An antibody Fv against a DUF3617 protein

Our target is a DUF3617 domain-containing protein from Alphaproteobacteria. The site lies mostly on beta strands, where aromatic side chains mix with charged ones and glycines.

Here is the target: MRLYILIFLISFNSYSIDWNFKYSGFSEIKKLNFNSNDEAINFNNYGTWEDSLGNYGEGKCQGMSTIEDNQNDMKFYCEYIDQDNEKMIGKGIRKSDINAGVGKMIMIDGQGKWKKMIGAECTYAIKYKGRVFFAAQKCKKSL

And here is the starting antibody: VH: DVQLQQSGAELVRPGASVKLSCKASGYTFTRFIMHWVKQTPVHGLEWIGAIPIRWNAAAYSQKFKGKATKTADKSSSTAYMELRSLTSEDSAVYYCTIYLFSPKRKIYWGQGTLVTVSS VL: DIVMTQSPKSMSMSVGERVTLSCKASENFIDYYSWYQQKPEQSPKLLIYGASNRYTGVPDRFTGSGSATDFTLTLSSVQAEDLADYYCGQHFMSLLTFGAGTKLELK

Modelled complex:
Amino acid sequence: MRLYILIFLISFNSYSIDWNFKYSGFSEIKKLNFNSNDEAINFNNYGTWEDSLGNYGEGKCQGMSTIEDNQNDMKFYCEYIDQDNEKMIGKGIRKSDINAGVGKMIMIDGQGKWKKMIGAECTYAIKYKGRVFFAAQKCKKSL
Amino acid sequence: DVQLQQSGAELVRPGASVKLSCKASGYTFTRFIMHWVKQTPVHGLEWIGAIPIRWNAAAYSQKFKGKATKTADKSSSTAYMELRSLTSEDSAVYYCTIYLFSPKRKIYWGQGTLVTVSS
Amino acid sequence: DIVMTQSPKSMSMSVGERVTLSCKASENFIDYYSWYQQKPEQSPKLLIYGASNRYTGVPDRFTGSGSATDFTLTLSSVQAEDLADYYCGQHFMSLLTFGAGTKLELK
């Protein structure tokens, strides 16, 4: 008898949590301009967030980007703190056109209820209007 | 109960500076972003800027950059706003305010501080 | 920045009349729109949040409505205690933005 045959019918479905997250706020930017249209950018943003699981709180992201030939190459880290003062950390990257874009974020640290979200993978979209930003992200975490 | 207690009225001369205070109680001071708002009869309510207390940061509307400086003291749960190079256009009532988002969706205002700039 | 354009600037009404105040936003954030009442020598008080939800204790005669960038506050029957300034604004974002206000006067 081959015990491996039973495994074929057991869905190896990763059970996953769909996790949607909105984050909006304002940015502080420092720029170094070079060439006629190229920039190096250091940024911080601060805002409020809420998610699809009934959580909410405040956040800060910080990082750098370079803009060369109208391509934004960005790397950043976000600290999100919820209503229970429990923290999570995400690492993000974006390689896109300027002013708007789609990026990737991975949750890399978490406290309390957020420990189970470590390794969650997110796709986010962000839009800027001057110093104001609006971001929405869709995340999945395999259990 | 959440309370925002602001400092008393100020009568100041043009060119001077003034530092306003807002003492918070009834909640964890670092939990919420504090805002400052200017009110005049001509312009109504105008947003000055915000203080994300937890990160010791400050943001300003473009109109108030260079005019206002915001700070906070976590140990006394007090936020401050300094207005510099005062002119008659700075005469106003100034409010501190916080917004409690979901689930309560409440906004709390200080009682306001009247600043009068008189030559 | 987001601009909130409010009209009219003022109006005079008799008790019992229906009043409609208007506000236009430069951006569509319908879930974040609010209306405030400010009586003389008081701080602003929240009336309506999320464009149409009455805050706790607000009388039924106050109705908020709107879509996209156009919002209204309607008083179905103005009372003497409704003498105040009324502001539209948004307050769910980390930035607060307000209209210039509408002064409601009663005879």

Every structure and every effect on binding here comes from computation, not experiment. H: and L: mark the antibody's heavy and light chains, each numbered sequentially, and unprefixed residues belong to the target. Each design is compared with the parent sequence, the best one so far.

We begin with H:Arg31 to His and H:Phe101 to Leu. The predicted binding call is a loss, with no reliable pose. In CDR-H1, H:Arg31 lies against Gln83 and hydrogen-bonds to its backbone, while H:Phe101 in CDR-H3 only grazes Thr48 and Tyr56. Histidine may lack the reach, though either swap could be responsible.

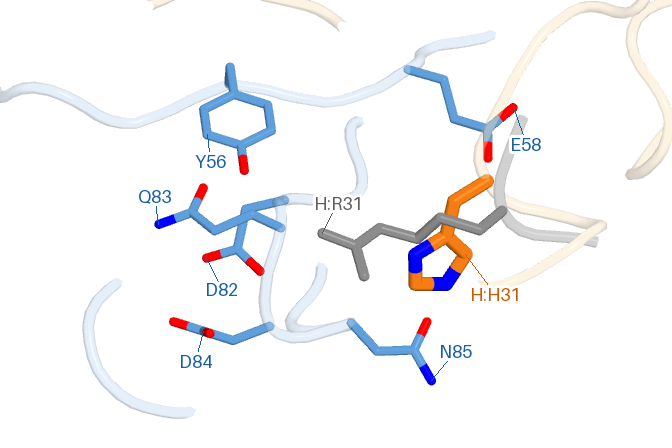
H:Arg31 to His near Glu58, Gln83 and Asn85, with the old side chain gray, the new one orange and the target's residues blue. Each close-up shows one of several predicted models, with close polar atoms joined by dashes; the description keeps to bonds found in a majority of the models.

Next come H:Ala59 to Gly and L:Ser94 to His. Bottom line: poorer predicted binding. In the parent sequence, H:Ala59 rests on Phe26 and L:Ser94 hydrogen-bonds to the backbone of Ser24. Glycine removes the methyl group and histidine replaces the hydroxyl, but without a dependable pose we cannot say which matters.

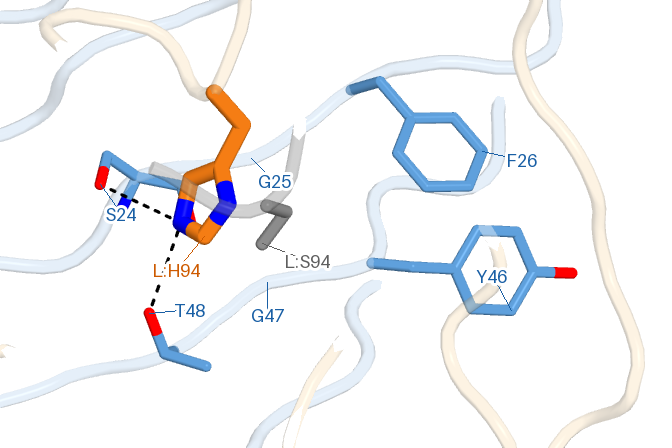
L:Ser94 to His beside Ser24, Gly25 and Phe26.

H:Ala57 to Trp with L:Leu95 to Met appears to impair modelled binding. The original residues sit against Tyr46 and Val132, respectively. Tryptophan may be too bulky where alanine already meets the target, although the uncertain placement leaves that a guess.

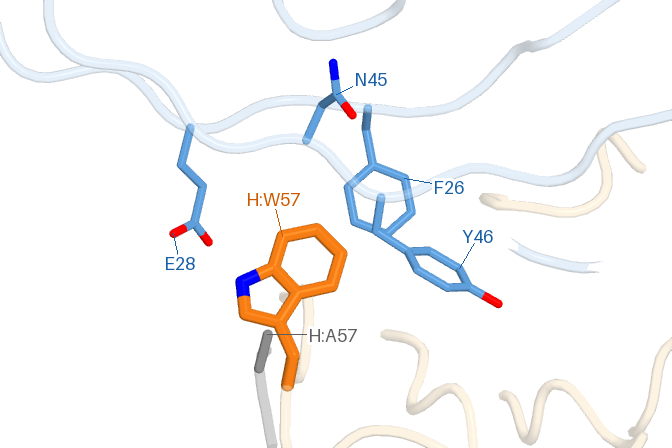
H:Ala57 to Trp near Phe26 and Tyr46.

For H:Phe101 to Val with L:Met93 to Ser, the computed call is a large gain. Valine settles against Thr48, which the phenylalanine hardly reached. In CDR-L3, serine trades methionine's contact with Phe134 for one with Gly25 and keeps Val132. Compact side chains may let these loops sit closer to the strands. The pair shares the credit, and this becomes the parent sequence.

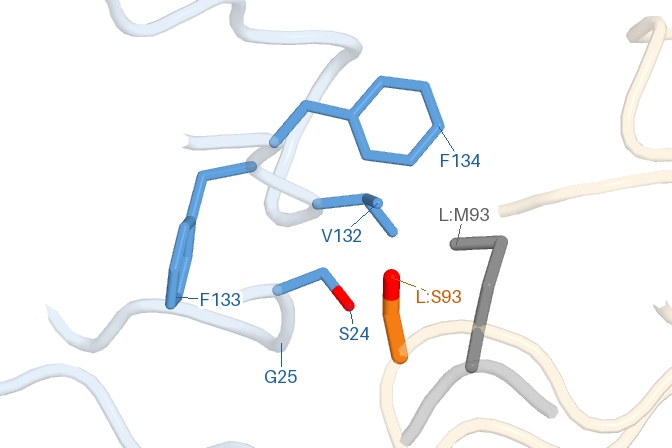
L:Met93 to Ser among Gly25, Val132 and Phe134.

Bottom line on H:Trp55 to Ser with H:Ala59 to Val: weaker predicted binding. The CDR-H2 tryptophan spreads across Tyr46, Glu58, Gly59 and Lys60 and hydrogen-bonds to Glu79. Serine keeps only Tyr46, while valine still meets Phe26. The antibody shifts, and H:Arg54 leaves Ile81 and Asn85. The missing ring is the likelier cause, since a flat face can lie close over a glycine.

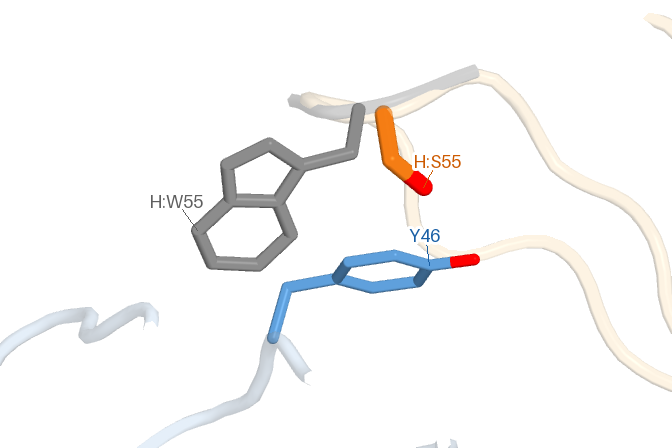
H:Trp55 to Ser by Tyr46, with the old binder laid onto the new pose.

H:Pro52 to Ile with H:Trp55 to Asp appears to lower predicted affinity. Isoleucine preserves proline's contacts with Phe26 and Tyr46, but aspartate holds only Tyr46, and it brings negative charge to an already acidic patch. Again the pose moves and H:Arg54 loses Ile81 and Asn85, which suggests the ring helps seat the whole loop.

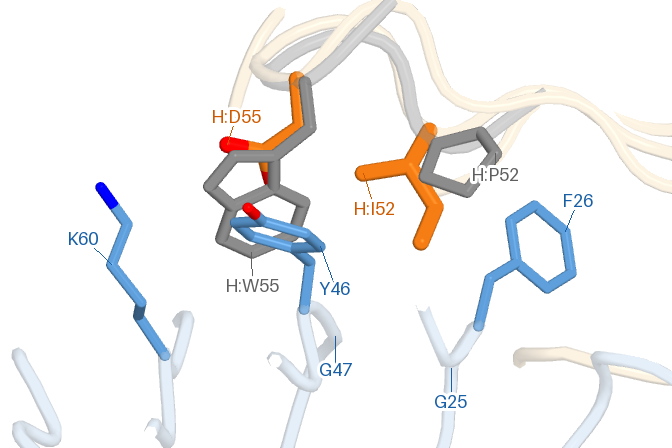
H:Trp55 to Asp and H:Pro52 to Ile near Phe26, Tyr46 and Lys60, with the old binder laid onto the new pose.

The modelled call for H:Phe32 to Arg with H:Pro103 to Tyr is a large loss. H:Phe32 merely brushes Glu58, whereas H:Pro103 rests on Tyr56. Replacing the rigid proline could reshape CDR-H3, but no trustworthy pose emerges to test that idea.

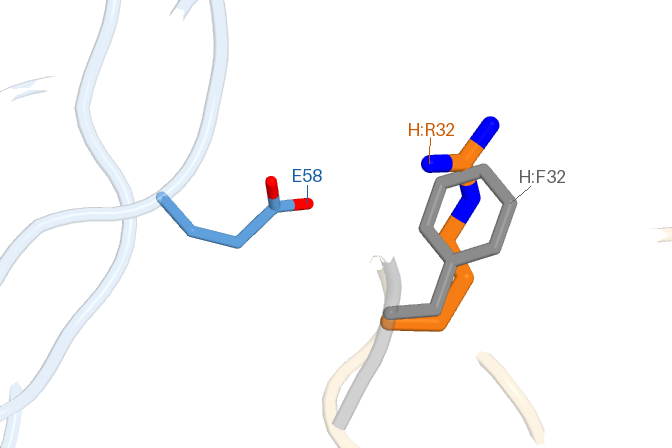
H:Phe32 to Arg near Glu58.

Bottom line on H:Ala59 to Gly with L:Ser93 to Pro: predicted binding is essentially unaffected. Glycine loosens the contact with Phe26, and proline leaves Gly25 and Val132 to skim Ser24 and Thr48. Hydrogen bonds to Asn85 and Glu79 go, but H:Arg31 and H:Phe32 reach Tyr56, perhaps compensating. The parent sequence stays.

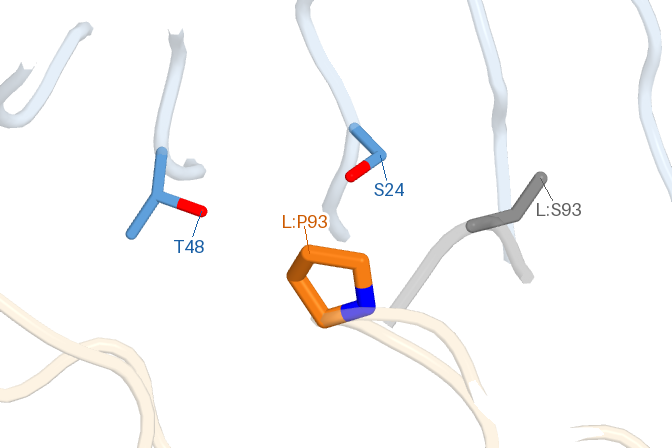
L:Ser93 to Pro near Ser24 and Thr48, with the old binder laid onto the new pose.

L:Asp31 to Phe with L:Phe92 to Leu appears to have little effect on computed binding. Neither residue at L:31 engages the target steadily. Leucine keeps Ser24 but gives up Val132 and Phe134, while its neighbors L:Ser93 and L:Ser94 pick up Thr48 and the Gly25 backbone. The ring at L:92 seems dispensable here, and we keep the parent sequence.

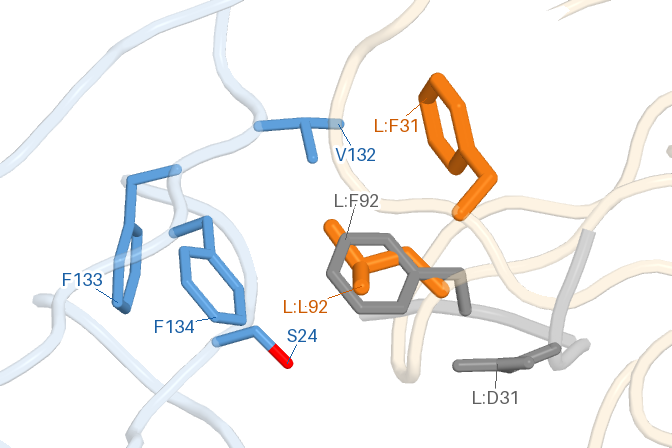
L:Phe92 to Leu and L:Asp31 to Phe, with Ser24, Val132 and Phe134.

The predicted call for H:Trp55 to Tyr is a gain. Tyrosine covers the same Tyr46, Glu58, Gly59 and Lys60 surface, and hydrogen-bonds to the Gly59 backbone in place of Glu79. Elsewhere, H:Arg31 gains a bond to Asn85. This swap stands alone, so it earns the credit, plausibly for keeping a flat ring while repositioning the polar group. We carry it forward.

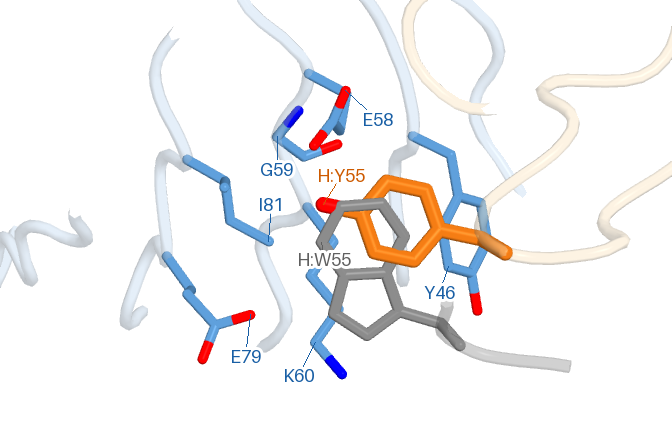
H:Trp55 to Tyr against Tyr46, Glu58, Gly59 and Lys60.

Bottom line on L:Phe29 to Leu with L:Ser93 to Asn: poorer modelled binding. The CDR-L1 phenylalanine lies along Lys127, Tyr128 and Lys129, with its backbone hydrogen-bonded to Lys127. Leucine keeps no steady hold there, perhaps because a ring better covers the lysines' hydrocarbon stems. Asparagine touches Val132 but loses the bond that serine now makes to Thr48, so both swaps may cost something.

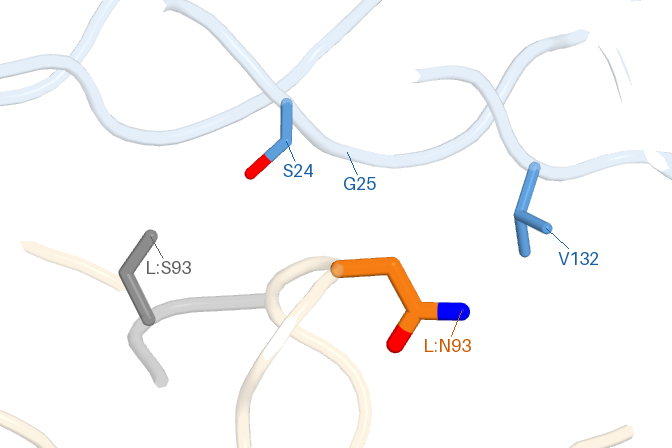
L:Ser93 to Asn near Ser24, Gly25 and Val132, with the old binder laid onto the new pose.

H:Arg54 to Gly with L:Phe92 to Leu appears to impair predicted binding severely, leaving no credible pose. The arginine lies against Ile81 and forms a salt bridge with Glu58, and glycine can do neither. L:Phe92 contacts Ser24 and Phe134, but leucine was tolerated there in an earlier pairing, so suspicion falls on removing the arginine.

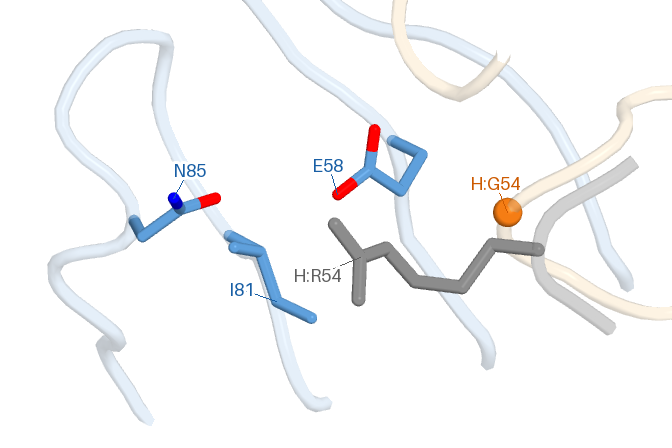
H:Arg54 to Gly near Glu58, Ile81 and Asn85, with the variant laid onto the earlier design's pose.

The computed call for H:Phe32 to Leu is no real change. Leucine lets go of Tyr56, and neighboring H:Ile33 loses Phe26. Those contacts apparently contribute little, and the parent sequence stands.

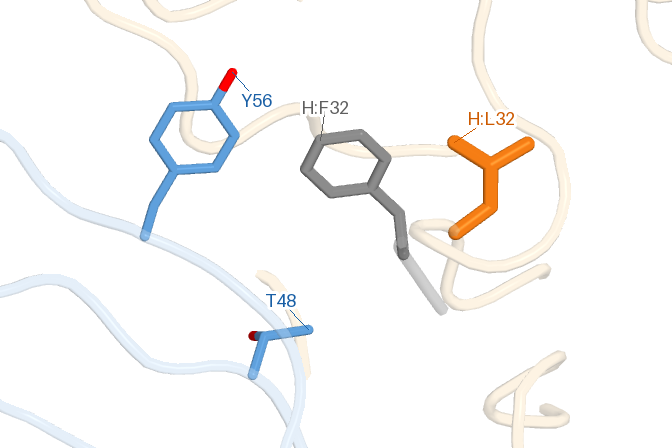
H:Phe32 to Leu near Thr48 and Tyr56.

Bottom line on H:Pro52 to Met with L:Ser94 to Phe: improved predicted binding. Proline touches just Tyr46, while the longer, flexible methionine also reaches Gly47 and Glu58. Phenylalanine gives up serine's hydrogen bond to the Gly25 backbone but still lies against Gly25 and Phe26. H:Tyr55 also gains a bond to Glu79. Fuller nonpolar cover of the exposed glycines and rings may explain the result, and both swaps enter the parent sequence.

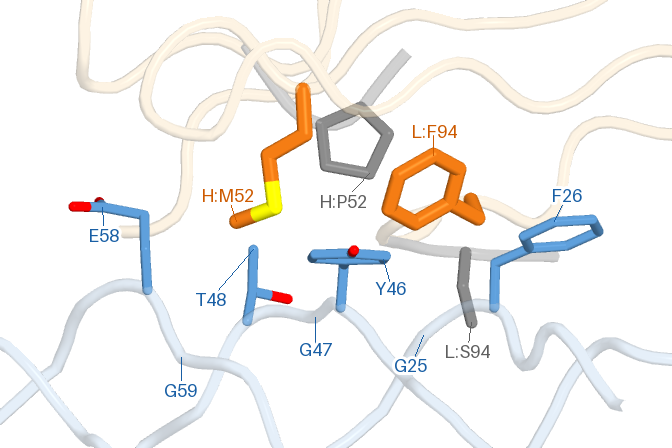
L:Ser94 to Phe and H:Pro52 to Met over Gly25, Phe26, Tyr46 and Gly47.

H:Arg54 to Asp with L:Ile30 to Val appears to weaken modelled binding sharply. Aspartate puts a negative charge beside Glu58, replacing the salt bridge, the Ile81 contact and a hydrogen bond to Asn85. The shorter valine slips off Phe134, and H:Arg31 loses Gln83. Repulsion probably dominates, which fits the glycine design in pointing to a need for arginine.

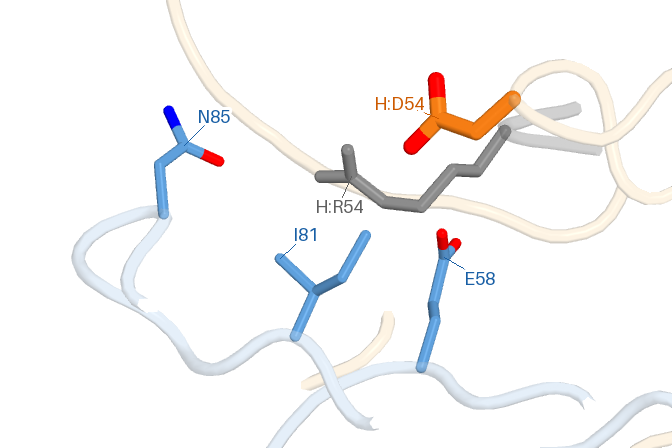
H:Arg54 to Asp beside Glu58, Ile81 and Asn85.

The best design overall therefore carries H:Pro52 to Met, H:Trp55 to Tyr, H:Phe101 to Val, L:Met93 to Ser and L:Ser94 to Phe. It is predicted to bind far better than the start, with a confidently modelled interface.

Its sequence is: VH: DVQLQQSGAELVRPGASVKLSCKASGYTFTRFIMHWVKQTPVHGLEWIGAIMIRYNAAAYSQKFKGKATKTADKSSSTAYMELRSLTSEDSAVYYCTIYLVSPKRKIYWGQGTLVTVSS VL: DIVMTQSPKSMSMSVGERVTLSCKASENFIDYYSWYQQKPEQSPKLLIYGASNRYTGVPDRFTGSGSATDFTLTLSSVQAEDLADYYCGQHFSFLLTFGAGTKLELK

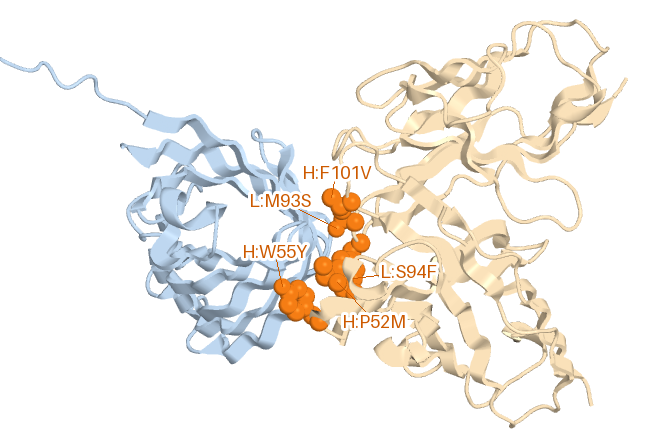
The whole final complex, with the target pale blue, the binder pale orange and the side chains that differ from the start as orange spheres.

So what does this target want? The predictions favor arginines at H:31 and H:54, both paired with Glu58 and reaching Asn85, and a flat aromatic at H:55 over Tyr46, Gly59 and Lys60. Tyrosine does best there, the only gain traced to a single swap. From paired swaps, they favor compact residues at H:101 and L:93 near Thr48, methionine at H:52 over Gly47, and phenylalanine at L:94 against Phe26. They also support keeping L:Phe29 along Lys127 to Lys129 and H:Pro103 on Tyr56, while H:32 and L:92 can accept leucine.

The changes they disfavor are a small polar residue at H:55, removal of the arginine at H:54 or an acid in its place, and, less certainly, bulk at H:57.